User: The target is a bacterial carboxymuconolactone decarboxylase-like domain-containing protein.

Target sequence: MNASLTEDKMSATPTLDHLRASGGMNPAWDSFVNLDPQWAEQFLHTAALPVKRGLIDPKTYEFLAIAVNASCTHMYSPGVRRHTRNALKLGATPEEILAVLQSVAMLGIHTCSLGAPILLEEMAKLAAEAD

Starting nanobody sequence: QVQLQESGGGSVQAGGSLKLSCAASGRSLSDYDVGWFRQAPGQDREFVATINTEGKTFYADSVKGRFTISRDNAKNTGYLQMNSLKPEDTAVYYCAAFSDYDFDDSPLLDYWGQGTQVTVSS

Co-folded model of the target and the binder:
Amino acid sequence: MNASLTEDKMSATPTLDHLRASGGMNPAWDSFVNLDPQWAEQFLHTAALPVKRGLIDPKTYEFLAIAVNASCTHMYSPGVRRHTRNALKLGATPEEILAVLQSVAMLGIHTCSLGAPILLEEMAKLAAEAD
Amino acid sequence: QVQLQESGGGSVQAGGSLKLSCAASGRSLSDYDVGWFRQAPGQDREFVATINTEGKTFYADSVKGRFTISRDNAKNTGYLQMNSLKPEDTAVYYCAAFSDYDFDDSPLLDYWGQGTQVTVSS
């Protein structure tokens, strides 16, 4: 165990200090933040880079997060709720958010493009096995 | 994009008072939590106080009861009233603004001022 490393890293975390003081810290993060606060502080700065660099505006970021969280492979309601709330606060309209959801739903067509060739292959195999 | 400029620093005798200001431009401060941090020579930057977008205030234990954070959204300015100043309060004081998102997997945007010196003589 190396308690010295942990103590050094906790002394230089102003973003985490703000979150803890203001009650903004997600409790689910407590364990990994407390184990490596320097990494967590750097993660927060890194996560903000696309927005701070002006490459993705905050509203667009929330749309991407809605799309991922609502996708059929993710289906994480708390994330959809959180990012929907954030998008609305950033001026997104209900029509825009619905359009994001509808766009993600349309990508489900890949079920057909994946599965139909497999169907045809198995049909062919069974036909070859029958006399 | 938010630009922050601190003012009101200076030298004062122990027991004295100062009021720091944090003027914002570029965007309305009303959409951000406002915080004050300080850094003494050879030390890491440390949390002093924050006020959220709803006006709720939070303080470091070392300043509780002596410092008061406030904001005036009409003037786009945050404030830190510092009373009963001690030599250990000597530091560069930084204003910061933090985006008002539910923290988790959304980017937390932070903006910082240049700092203002506060010196408290014994």

Reply: Every structure and change in binding described here is predicted, not measured.

User: Tell me whether Phe98 to Ile with Tyr101 to Val affects binding. In the binder's CDR3, Phe98 rests on target His18 and Tyr101 on target Asn86.

Reply: It seems to: predicted binding weakens. No reliable pose emerges, so the new contacts are unknown. The smaller, branched side chains may cover less surface than the rings.

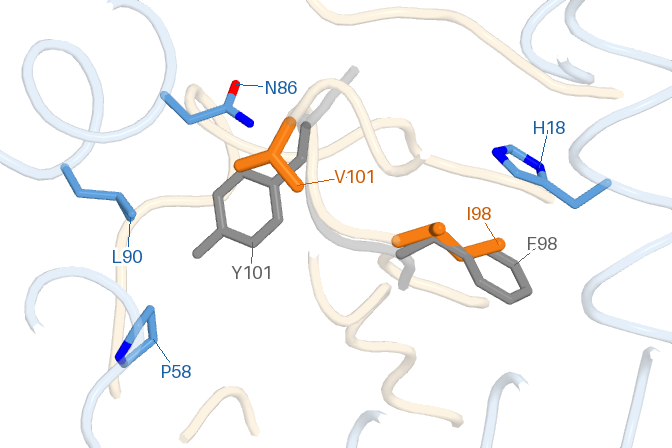
Phe98 to Ile and Tyr101 to Val near target His18 and Asn86, with old side chains gray, new ones orange and target residues blue. Dashes in these pictures mark polar contacts in a single prediction; the description keeps to bonds found in a majority of the models.

User: How does binding shift, if at all, with Phe58 to Tyr, Phe98 to Ile and Ser106 to Gly? Phe58 in CDR2 touches target Ala21 and Ser22, while Ser106 in CDR3 hydrogen-bonds to target Glu62, His83 and Asn86.

Reply: It shifts downward in the prediction, and the pose is uncertain. Glycine lacks serine's hydroxyl and may loosen the loop, though any of the three replacements could be responsible.

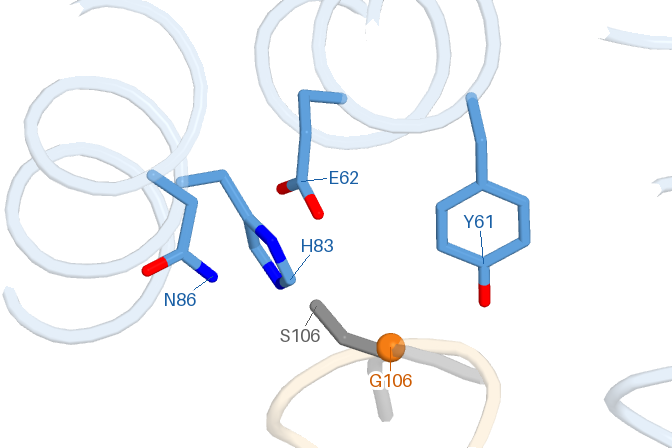
Ser106 to Gly beside target Glu62, His83 and Asn86.

User: Do Phe58 to Tyr and Phe98 to Ile hurt binding when Ser106 stays?

Reply: Yes, they hurt predicted binding, again without a dependable pose. Losing the serine is therefore not necessary for a decline. Ile98, shared by all three variants, is a suspect but never appears alone.

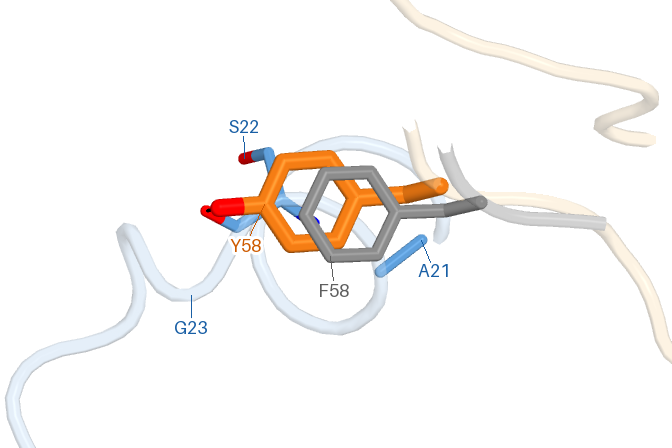
Phe58 to Tyr beside target Ala21, Ser22 and Gly23.

User: What are Asp33 to His, Thr50 to Asn and Asp104 to Leu likely to do? Asp33 in CDR1 and Thr50 in CDR2 hydrogen-bond to target His18. Asp104 in CDR3 hydrogen-bonds to target Asn26 and Trp29 and forms a salt bridge with Arg82.

Reply: Likely diminish binding. The variant cannot be placed reliably, but leucine offers neither charge nor side-chain hydrogen bonds, and the other replacements may disturb the fit around His18.

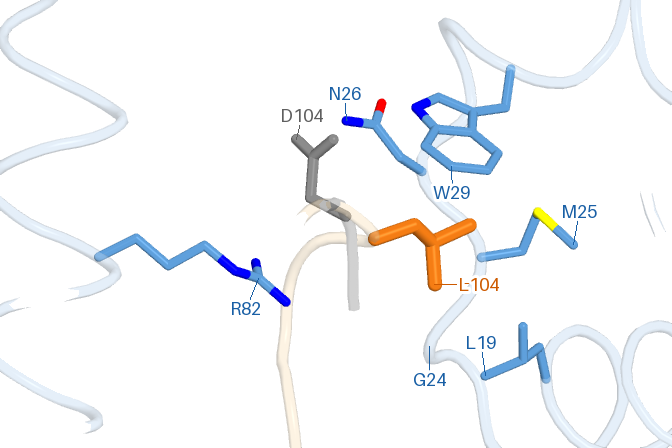
Asp104 to Leu near target Asn26, Trp29 and Arg82.

User: Tell me whether Phe103 to Tyr with Ser106 to Asn affects binding. Phe103 in CDR3 lies against target Leu19, Trp29 and Leu44.

Reply: It seems to: modelled binding weakens, with the contacts unresolved. Tyrosine's hydroxyl may suit that hydrophobic patch poorly, and asparagine may be too long for serine's hydrogen-bond geometry.

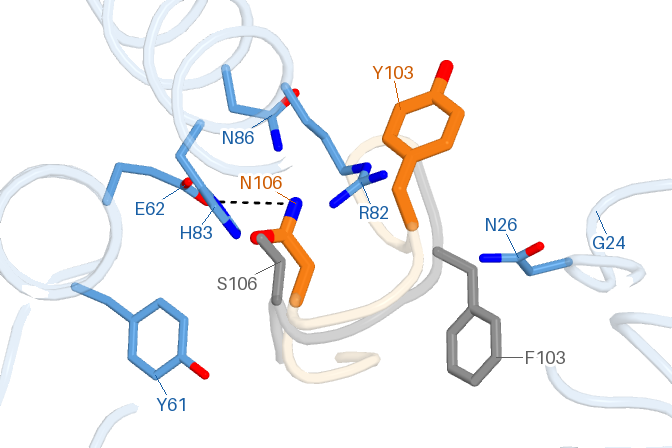
Phe103 to Tyr and Ser106 to Asn near target Asn26, Glu62 and Arg82.

User: How does binding shift with Phe103 to Asp and Ser106 to Asn instead?

Reply: Predicted binding shifts downward, and no clear pose emerges. Burying a charge among hydrophobic residues is probably costly, although the shared Asn106 could explain both losses.

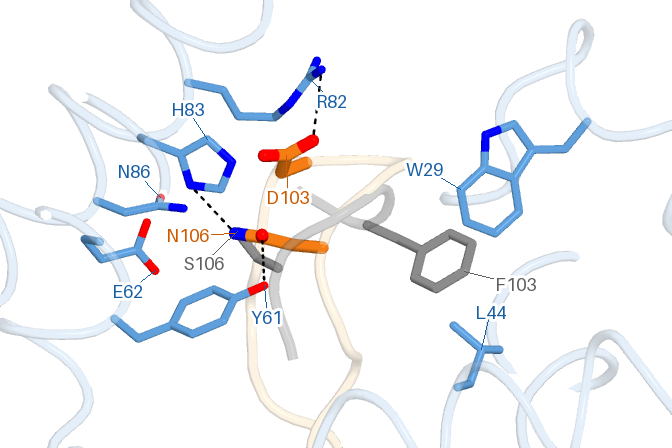
Phe103 to Asp and Ser106 to Asn near target Trp29, Leu44 and Glu62.

User: Does Ser99 to Asp with Ser106 to Ala hurt binding? Ser99 in CDR3 has no consistent target contact.

Reply: Yes, it is predicted to hurt, so the starting design remains the parent sequence. The geometry is uncertain, but alanine cannot make serine's side-chain hydrogen bonds, and another charge may strain an already acidic loop.

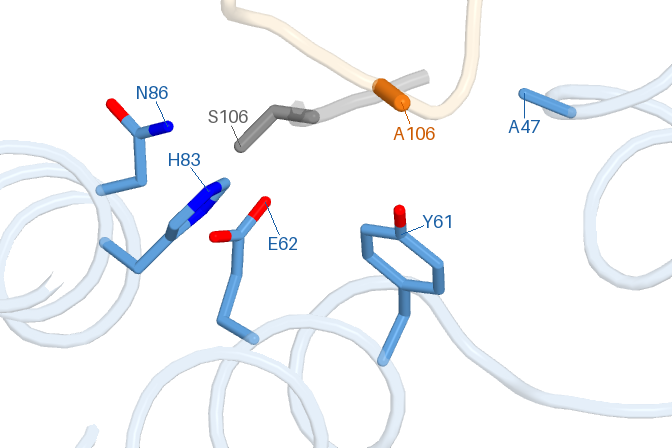
Ser106 to Ala beside target Glu62, His83 and Asn86.

User: What are Phe58 to Gly and Asp104 to Asn likely to do? These change the ring on target Ala21 and Ser22 and the partner of target Arg82.

Reply: Likely enhance binding, and this variant becomes the parent sequence. Gly58 only grazes Ala21, and Asn104 rests on target Trp29 without the former salt bridge or hydrogen bonds. Binder Phe47 gains contact with target Asp17 and His18, and binder Thr50 with Ala21, while binder Asp33 loses its hydrogen bond to His18. Removing the ring may let this face settle against the target helix, though neither replacement is isolated.

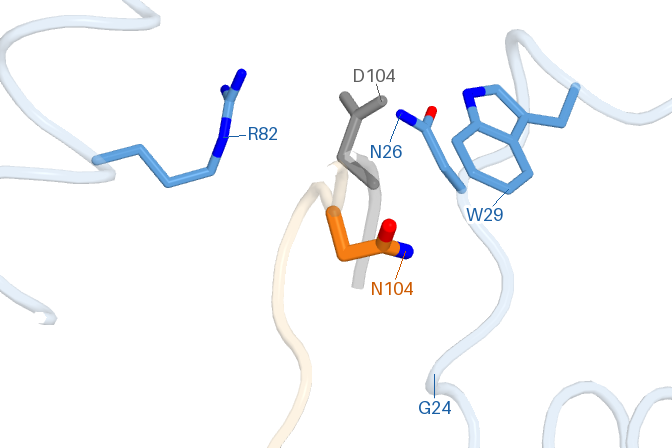
Asp104 to Asn near target Asn26, Trp29 and Arg82.

User: Tell me whether Thr50 to Phe with Tyr101 to Trp affects binding. Thr50 now hydrogen-bonds to target His18 and touches Ala21 and Ser22, while Tyr101 just brushes target Gly24.

Reply: It seems to: computed binding weakens. Phe50 touches His18, Ala21 and Ser22 without the hydrogen bond, and Trp101 reaches target Pro58, Asn86 and Leu90. Binder Phe47 loses its Asp17 and His18 contacts, suggesting that added bulk displaces useful packing.

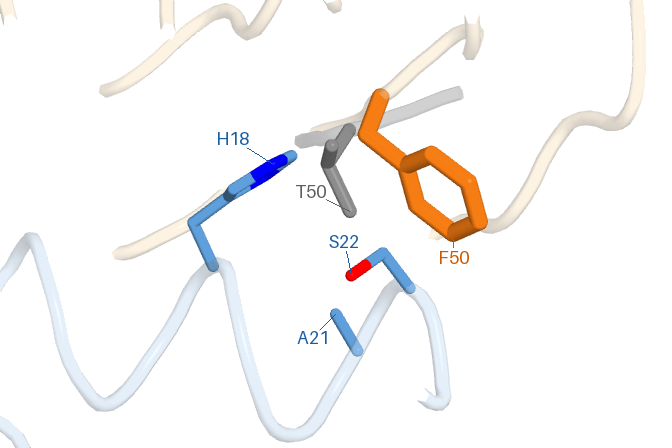
Thr50 to Phe beside target His18, Ala21 and Ser22.

User: How does binding shift with Gly58 to Ala, Asp105 to Glu and Ser106 to Thr? Asp105 in CDR3 has a salt bridge to target Arg82 and a backbone hydrogen bond to target Tyr61.

Reply: It shifts sharply downward in the prediction, leaving no trustworthy pose. Each replacement adds just one carbon, so at least one of these sites may have little spare room.

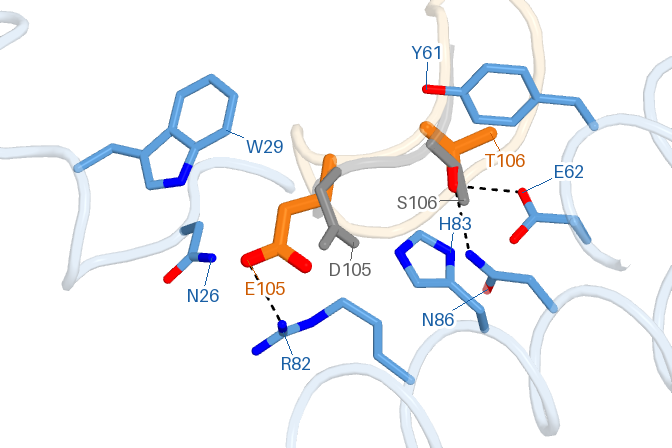
Asp105 to Glu and Ser106 to Thr near target Tyr61, Glu62 and Arg82.

User: Do Glu54 to Asp, Gly58 to Phe and Asn104 to Asp hurt binding? Glu54 in CDR2 has no lasting contact, Gly58 skims target Ala21, and Asn104 touches target Trp29.

Reply: Yes, they hurt predicted binding. Phe58 and Asp104 recover their original contacts, but binder Phe47 and Thr50 lose the packing they had gained. That packing may matter more here than the restored salt bridge.

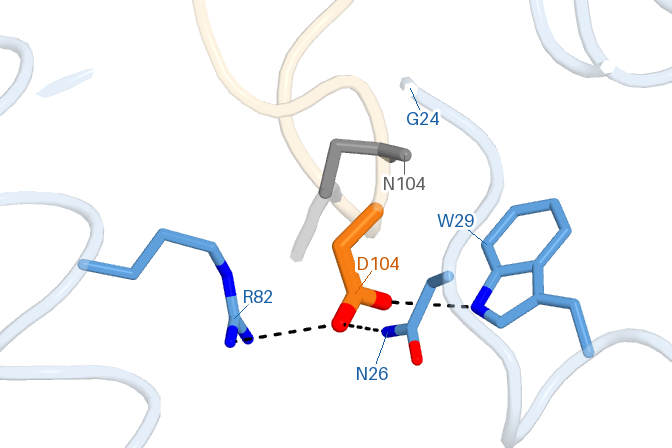
Asn104 to Asp near target Asn26, Trp29 and Arg82.

User: What are Asp105 to Arg and Pro107 to Ser likely to do? Asp105 pairs with target Arg82, and Pro107 in CDR3 lies on target Ala48, Val51 and Tyr61 in the starting design.

Reply: Likely diminish binding greatly. The new contacts are unknown, but arginine could repel Arg82, and serine gives up proline's rigidity and nonpolar surface.

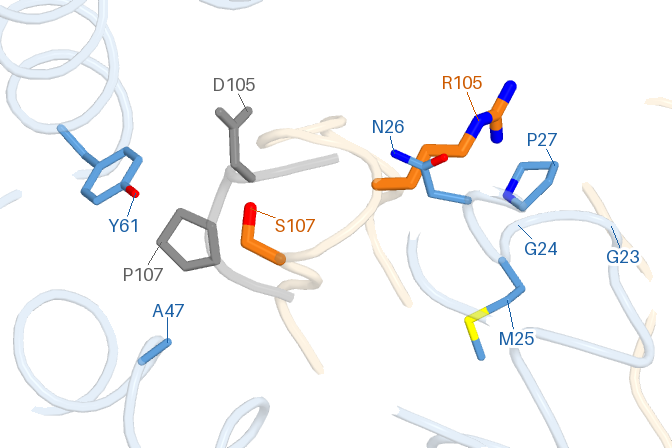
Asp105 to Arg and Pro107 to Ser, overlaid on the parent sequence's pose, near target Asn26, Ala47 and Tyr61.

User: Tell me whether Asp33 to Leu, Gly58 to Leu and Phe103 to Tyr affect binding. Asp33 currently touches target His18, Gly58 grazes target Ala21, and Phe103 leans on target Arg82.

Reply: They seem to: predicted binding weakens severely, with no settled pose. Leu33 removes a polar partner for His18, and Leu58 returns bulk where the binder may need to approach closely.

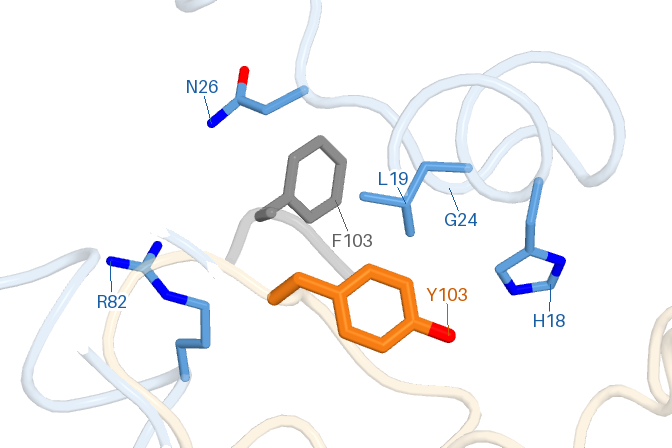
Phe103 to Tyr, overlaid on the parent sequence's pose, near target Leu19, Asn26 and Arg82.

User: How does binding shift with Thr50 to Lys and Asp110 to Tyr? Thr50 hydrogen-bonds to target His18, and Asp110 in CDR3 forms a salt bridge with target Lys52.

Reply: Modelled binding shifts far downward, and the placement is unreliable. Tyrosine cannot keep the salt bridge, while a long, charged lysine probably fits threonine's small site poorly.

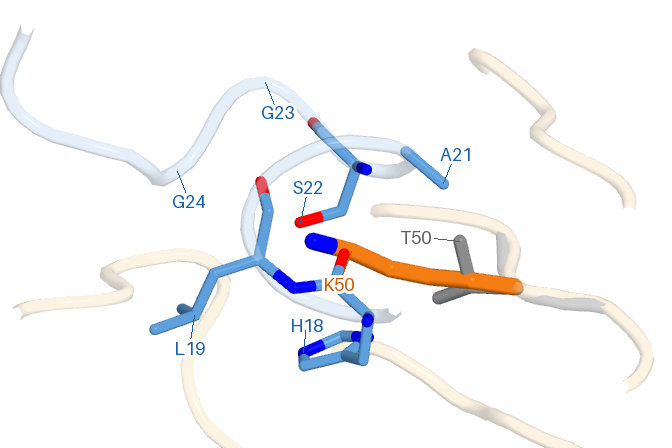
Thr50 to Lys, overlaid on the parent sequence's pose, near target His18, Ala21 and Ser22.

User: Do Tyr101 to Gly, Asn104 to Asp and Leu108 to Ile hurt binding? In CDR3, Tyr101 brushes target Gly24, Asn104 touches target Trp29, and Leu108 only skims target Thr15, Ala48 and Lys52.

Reply: No, they help predicted binding greatly, and this variant becomes the parent sequence. The pose shifts, leaving Gly101 in faint contact with target Leu19. Asp104 stays on Trp29 and makes a salt bridge and a backbone hydrogen bond with target Arg82. Ile108 sits against target Thr15, Leu19 and Leu44, and binder Phe103 leaves Arg82 for a hydrophobic pocket.

Glycine's flexibility may let the loop rearrange while isoleucine anchors it. No single replacement can take the credit, and Asp104 also returns in an earlier, losing variant, so its value may depend on context.

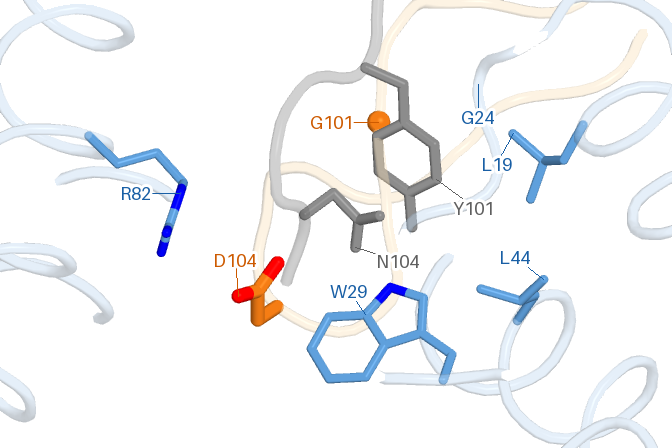
Asn104 to Asp and Tyr101 to Gly near target Leu19, Trp29 and Arg82.

User: What are Phe98 to His and Asp104 to Pro likely to do? Phe98 now rests on target Thr15 and His18, and Asp104 engages target Trp29 and Arg82.

Reply: Likely diminish binding substantially, with no credible pose to inspect. Proline removes the charge and constrains the backbone, and the more polar histidine may pack less well than phenylalanine.

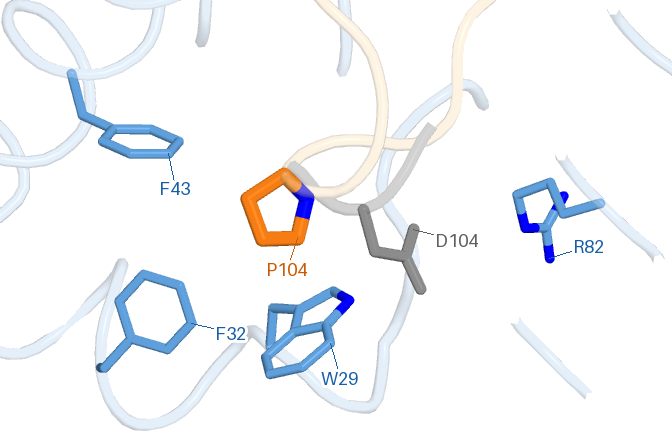
Asp104 to Pro near target Trp29, Phe32, Phe43 and Arg82.

User: Which design is best overall?

Reply: The variant carrying Phe58 to Gly, Tyr101 to Gly and Leu108 to Ile, with position 104 back at aspartate. Its pose is modelled with confidence, and its predicted binding is far better than the starting design's.

Final sequence: QVQLQESGGGSVQAGGSLKLSCAASGRSLSDYDVGWFRQAPGQDREFVATINTEGKTGYADSVKGRFTISRDNAKNTGYLQMNSLKPEDTAVYYCAAFSDGDFDDSPILDYWGQGTQVTVSS

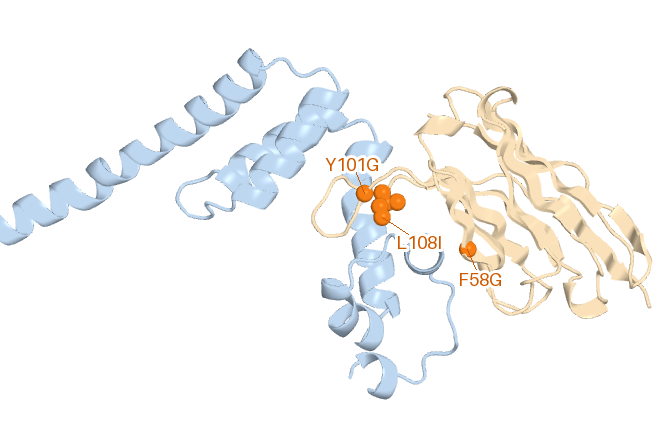
The final complex, with the target pale blue, the binder pale orange and side chains that differ from the start as orange spheres.

User: What does this target want from a binder?

Reply: The predictions favor a CDR3 with hydrophobic anchors. Binder Phe103 sits among target Leu16, Trp29, Phe32, Val33, Ala40, Phe43 and Leu44, with binder Ile108 packed nearby. Binder Pro107 and Leu109 cover the target surface around Ala48.

They also favor short polar side chains alongside: binder Asp104 and Asp110 for target Arg82 and Lys52, binder Asp105 for target Asn86, and binder Ser106 for target Glu62 and Asn86. Target His18 takes hydrogen bonds from binder Asp33 and Thr50 and packing from Phe98. The binder's framework aromatics Phe37, Phe47 and Trp112 line the same helix.

Glycine is favored at binder positions 58 and 101, perhaps because it lets these anchors settle. The predictions disfavor variants that add bulk at 50 or 58, make 103 more polar, replace Phe98 or Ser106, put leucine or proline at 104, or remove the acid at 105 or 110. Because the replacements always come in groups, each of these preferences is an inference.